# Designing a minibinder for an RNA 2',3'-cyclic phosphodiesterase

The target, an RNA 2',3'-cyclic phosphodiesterase from Desulfurobacteriaceae (possibly one domain of it): MRKRLFVGSFVQIPQEEVKKVRSTIESLKVEGKWVELHNLHFTYRFIGEVEEEKVPQIVQMLRGRLKGVESFPVKFTGLGTFTSNGLPRVLWIGVESQGVYTVKERVDQALMPFGLPPEREFKPHVTLLRIKKLRRRGKLDELVMKMKNHVFLERTEVSVALIESKLTPQGPIYSVVEEFKLG

The starting binder, 67 residues long: NKELEKLFKIYSDNAVPPESIAEEIDLVLIFLRKNKGYDKKELVKVIKKYAPDVSDKELEELIKKVQ

The site consists mostly of target strands. Binder helix 1 rests against target L167 and P169, the following loop reaches target H125, T127 and R130, and helix 2 meets target R4, F46 and E49.

None of these binders has been made or assayed; all structures and outcomes are computed. Each trial mutates the running best, initially the starting design.

## Trial 1: E19N

Q: Is the E19N variant expected to keep, gain or lose binding?

A: It is likely to lose binding. In the binder's loop, E19 hydrogen-bonds to target H125 and T127 and forms a salt bridge with target R130. The variant cannot be placed reliably, perhaps because the shorter, neutral asparagine cannot sustain that network.

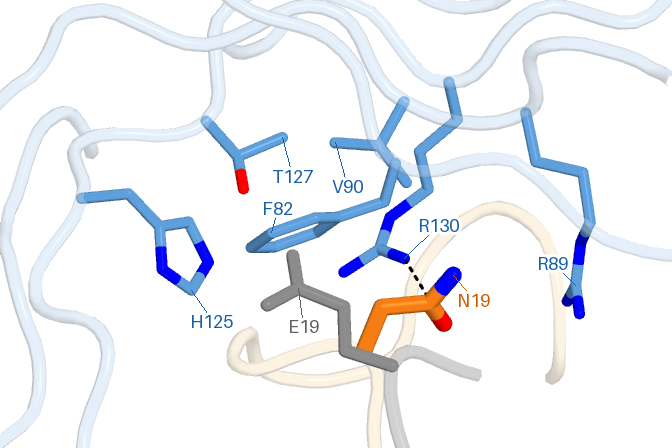
E19N near target H125, T127 and R130, with the old side chain gray, the new one orange and target residues blue. The close-ups each come from a single predicted structure, whose polar contacts are dashed; the discussion ignores those that don't recur across predictions.

## Trial 2: K9E/N14Q

Q: Is K9E/N14Q likely to strengthen binding?

A: No, it probably weakens it. On helix 1, K9 has no stable partner, while N14 hydrogen-bonds to the backbone of target P169. The variant's position is too uncertain to show new contacts, and neither mutation can be singled out.

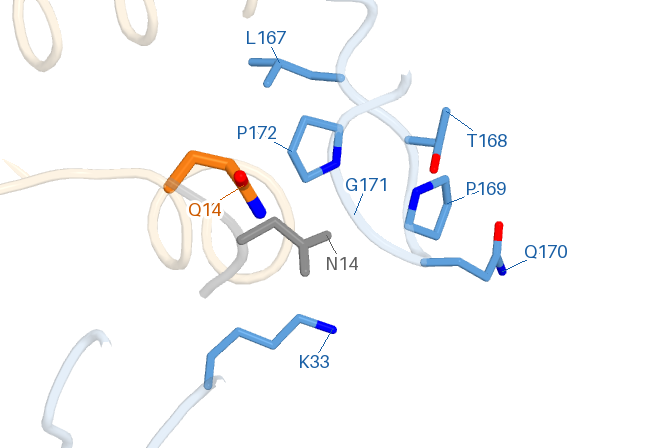
N14Q laid onto the earlier design's pose, near target L167, T168 and P169.

## Trial 3: I30M

Q: Is the I30M variant predicted to bind worse than the running best?

A: Yes, worse. I30, on helix 2, lies against target E49. The longer methionine keeps that contact and also reaches target L167, so the contacts do not explain the decline.

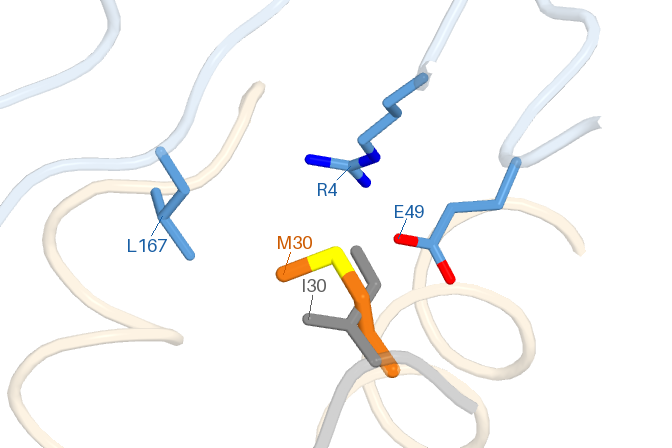
I30M with target R4, E49 and L167.

## Trial 4: N14Q/P17N

Q: Consider N14Q/P17N. Does it raise, lower or preserve predicted binding?

A: It raises it, and both mutations enter the running best. The longer Q14 hydrogen-bonds to the target backbone at T168 instead of P169 and nestles against target L167, G171 and P172. In the loop, P17's packing and backbone hydrogen bond with target R130 give way to N17 resting on target T43.

The binder also shifts. Its D13 gains a salt bridge with target K132, and its V16 gains contact with target F6 and a backbone hydrogen bond to target H41. Binder E19 loses its hydrogen bonds to target H125 and T127, and binder D26 leaves target G48. Removing proline may free the loop to settle differently, but neither mutation is tested alone.

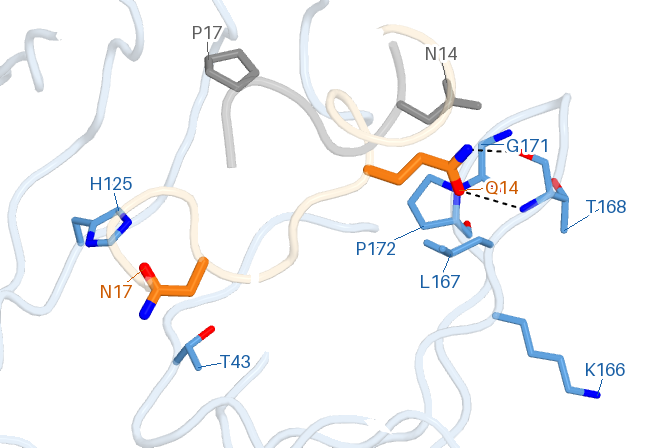
N14Q/P17N with target T43, L167, T168, G171 and P172.

## Trial 5: Y11R

Q: Should we expect Y11R to keep, gain or lose binding?

A: A loss is likely. Y11, on helix 1, leans on target L167. Arginine only grazes that leucine, and binder I30 loses its contact with it too. An aromatic ring probably covers this nonpolar spot better than a flexible, charged chain.

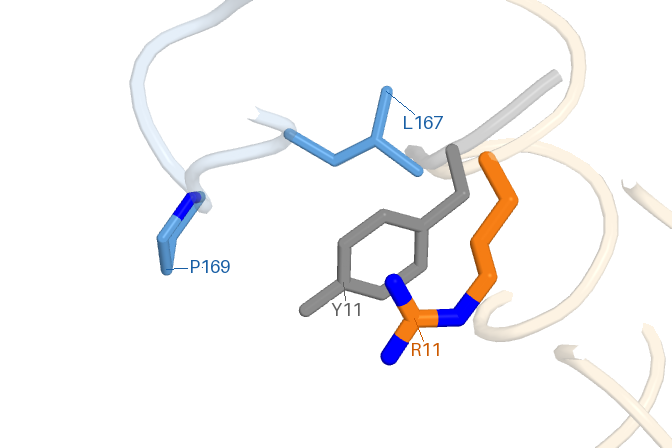
Y11R beside target L167 and P169.

## Trial 6: E19N

Q: Is E19N likely to strengthen binding in the present running best?

A: Yes, likely, and it is carried forward. Since the shift, loop residue E19 touches target F82 and pairs with target K123. Asparagine keeps the F82 contact without the salt bridge, and a neutral amide may be easier to shield from water beside that ring. The contrast with trial 1 probably arises because glutamate's original hydrogen bonds are already gone.

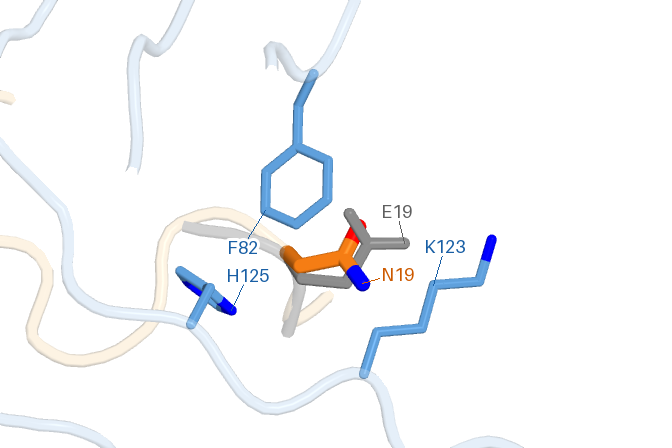
E19N with target F82, K123 and H125.

## Trial 7: E23W

Q: Is the E23W variant expected to bind worse than the running best?

A: Yes, far worse. E23, on helix 2, forms a salt bridge with target R4 and sits against target F46. With tryptophan, no dependable bound arrangement emerges, plausibly because the charge pair is lost and the bulky ring does not fit.

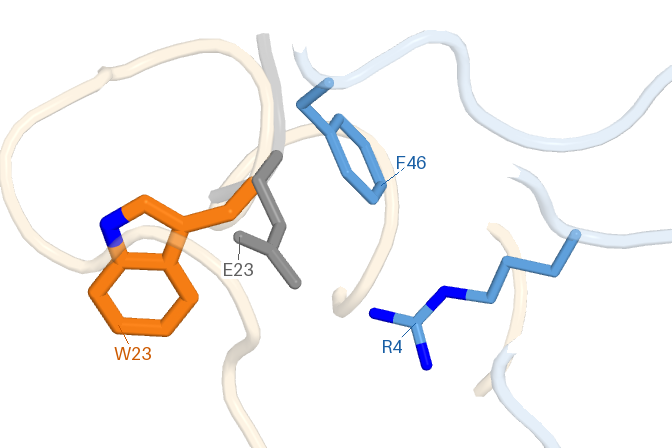
E23W beside target R4 and F46.

## Trial 8: I10L/R33I

Q: Consider I10L/R33I. Does it raise, lower or preserve computed binding?

A: It lowers it sharply. I10, on helix 1, only brushes target T168 and P169, whereas R33, on helix 2, forms a salt bridge with target E49. The variant has no reliable placement. Losing that bridge is a reasonable suspect, though I10L may contribute.

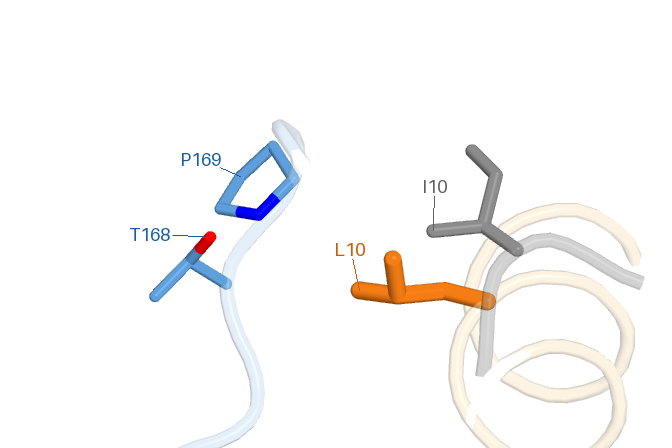
I10L near target T168 and P169.

## Trial 9: V16I/D53I

Q: Is V16I/D53I expected to keep, gain or lose binding?

A: It is likely to lose a great deal. Loop residue V16 fits against target F6, H41 and T43. Isoleucine keeps the backbone hydrogen bond to H41 but trades T43 for target F46 and S165. Binder D13 stops packing against target R130, while binder I30 picks up target E49. Position 53, in another loop, has no lasting contact either way. Crowding at 16 or an exposed hydrophobic group at 53 could be responsible.

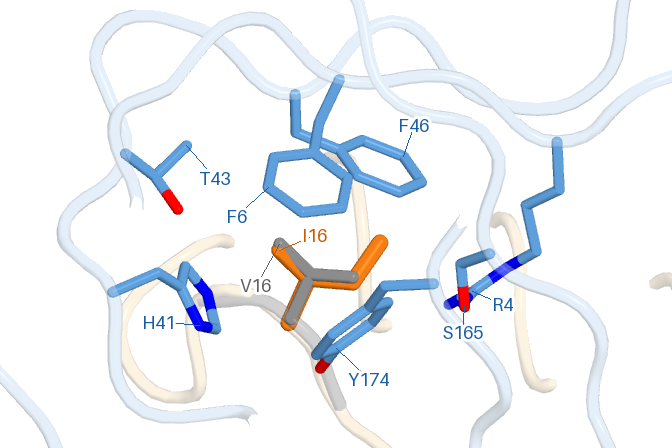
V16I among target F6, H41, T43, F46 and S165.

## Trial 10: K9E

Q: Is K9E likely to strengthen binding?

A: Yes, likely, and it joins the running best. K9, on helix 1, has no regular partner, but glutamate lies against target K132 and forms a salt bridge with it. Reversing the charge appears to suit this basic patch. The same mutation features in trial 2, but with N14Q and before the binder shifts.

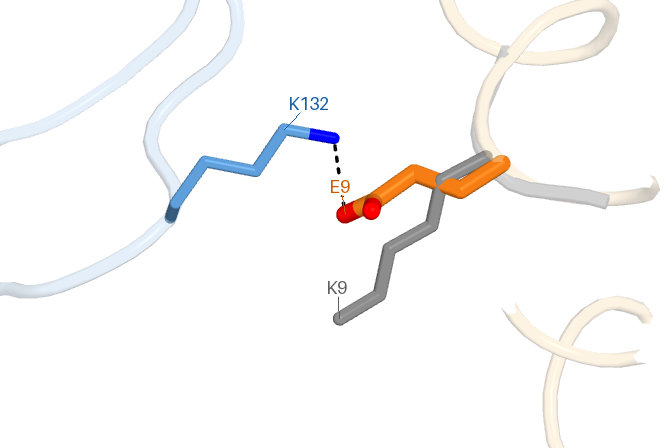
K9E beside target K132.

## Trial 11: E3K/I30M

Q: Is the E3K/I30M variant predicted to bind worse than the running best?

A: Yes, worse. Position 3, on helix 1, makes no persistent contact before or after, and position 30 touches target L167 in both forms. Binder S12 gains a backbone hydrogen bond to target R130, and binder D26 escapes the like charge of target E49. However, binder I10 and Y11 lose their packing against target P169 and L167, respectively, which may outweigh those benefits.

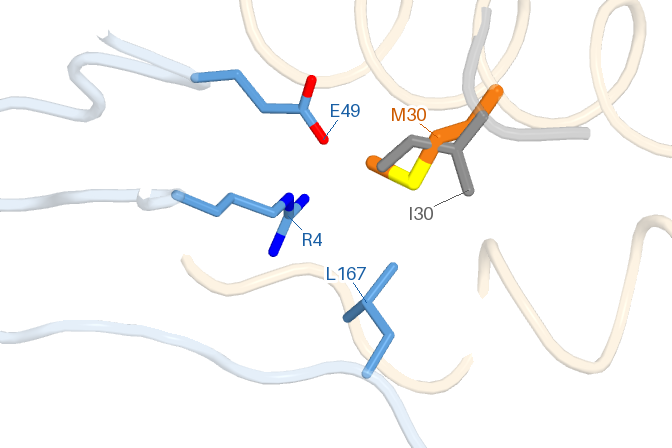
I30M near target R4, E49 and L167.

## Trial 12: D53E

Q: Consider D53E. Does it raise, lower or preserve modelled binding?

A: It preserves it, and the running best stays unchanged. Neither acid engages the target consistently from this loop, so the extra length probably matters little.

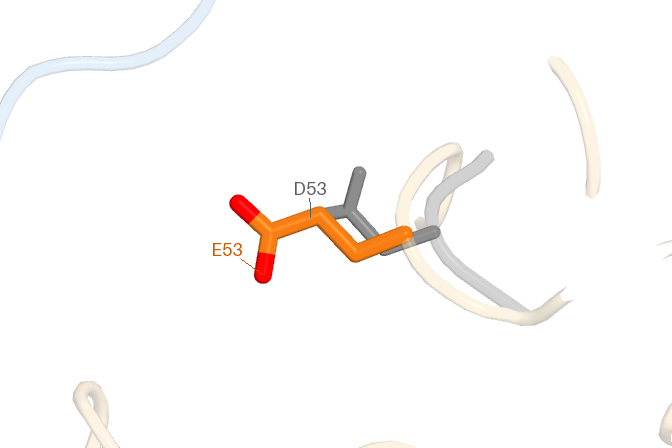
D53E, with no target residue close enough to draw.

## Trial 13: S12E

Q: Should S12E be expected to keep, gain or lose binding?

A: It is likely to keep it, and is not adopted. S12, on helix 1, skims target R130. Glutamate hydrogen-bonds to that arginine through its backbone but forms no salt bridge, which may be why the added charge brings no clear benefit.

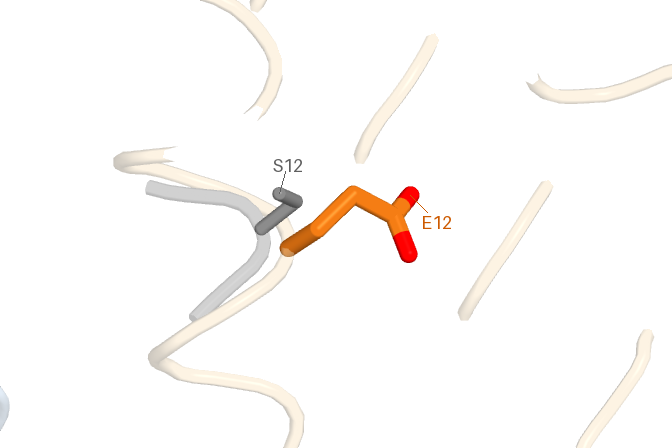
A close-up of S12E, with no target residue drawn.

## Trial 14: F8M/E24M

Q: Is F8M/E24M likely to strengthen binding?

A: No, it is probably neutral, and the running best stands. Positions 8 (helix 1) and 24 (helix 2) lack stable target contacts before and after. Elsewhere, binder L27 meets target L167, binder I30 meets target E49, and binder D53 hydrogen-bonds to target S84. Added contacts alone do not guarantee a better prediction.

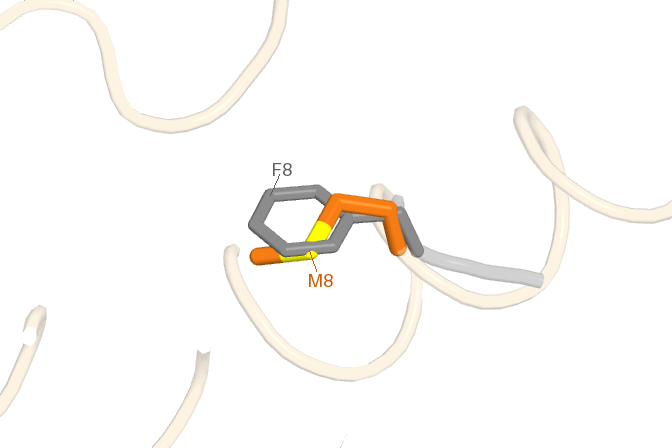
F8M, with no target residue near enough to show.

## Trial 15: I30M

Q: Is the I30M variant expected to bind worse than the present running best?

A: Yes, worse. Methionine retains isoleucine's contact with target L167. As in trial 11, binder S12 gains a backbone hydrogen bond to target R130 while binder I10 loses target P169, so these changes do not require E3K. Branched isoleucine may hold the helices in a more suitable arrangement.

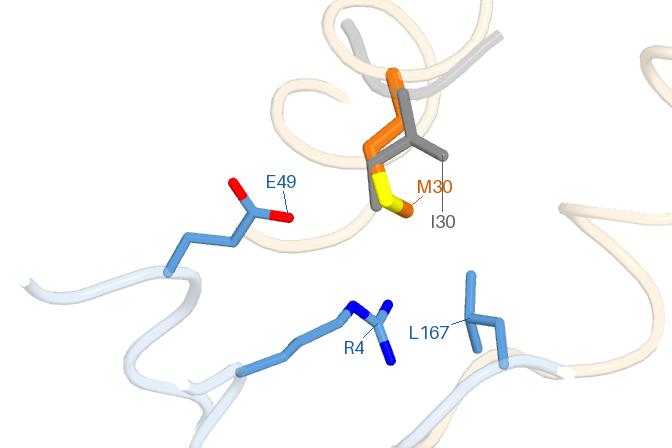
I30M alongside target R4, E49 and L167.

## Trial 16: I10Y/D26A

Q: Consider I10Y/D26A. Does it raise, lower or preserve predicted binding?

A: It lowers it greatly. I10, on helix 1, rests on target P169. D26, on helix 2, pairs with target R4 and touches target F46, although it lies near the target's acidic E49. The variant cannot be positioned with confidence. Tyrosine may crowd the target's loop and alanine cannot form the salt bridge, but their effects are not separated.

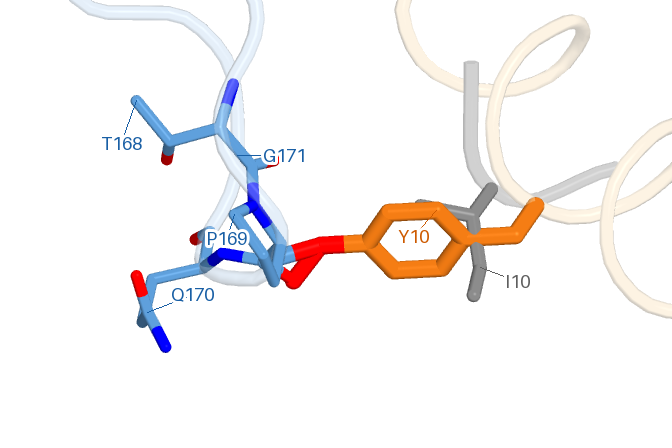
I10Y near target T168, P169, Q170 and G171.

## The resulting design

The overall best comes from trial 10 and carries K9E/N14Q/P17N/E19N: NKELEKLFEIYSDQAVNPNSIAEEIDLVLIFLRKNKGYDKKELVKVIKKYAPDVSDKELEELIKKVQ

It is predicted to bind far better than the starting design, through a confidently modelled interface.

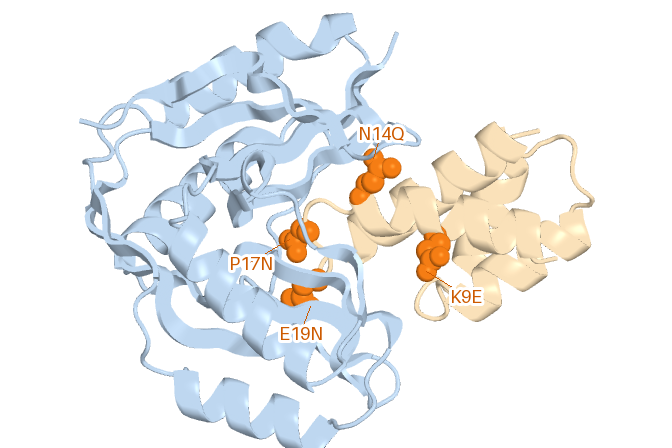
The final complex, with the target pale blue, the binder pale orange and the K9E/N14Q/P17N/E19N side chains as orange spheres.

## What this target wants from a binder

The predictions favor complementary charges on both helices: binder E9 and D13 facing target K132, binder E23 and D26 facing target R4, and binder R33 facing target E49. Around target L167 to P172, they favor nonpolar packing from binder I10, Y11 and I30, with the amide of binder Q14 reaching the target backbone.

In the binder's loop, they favor compact, neutral side chains. V16 fits among target F6, H41, T43 and Y174; N17 meets target T43; P18 lies against target V90, T127 and R130; and N19 touches target F82. Asparagine at 19 is preferred only once N14Q/P17N is in place.

The predictions disfavor arginine at binder position 11, methionine at 30 and especially tryptophan at 23. They also strongly disfavor I10L/R33I, V16I/D53I and I10Y/D26A, although the evidence covers these only as pairs. D53E, S12E and F8M/E24M, at positions with little or no target contact, leave predicted binding about the same.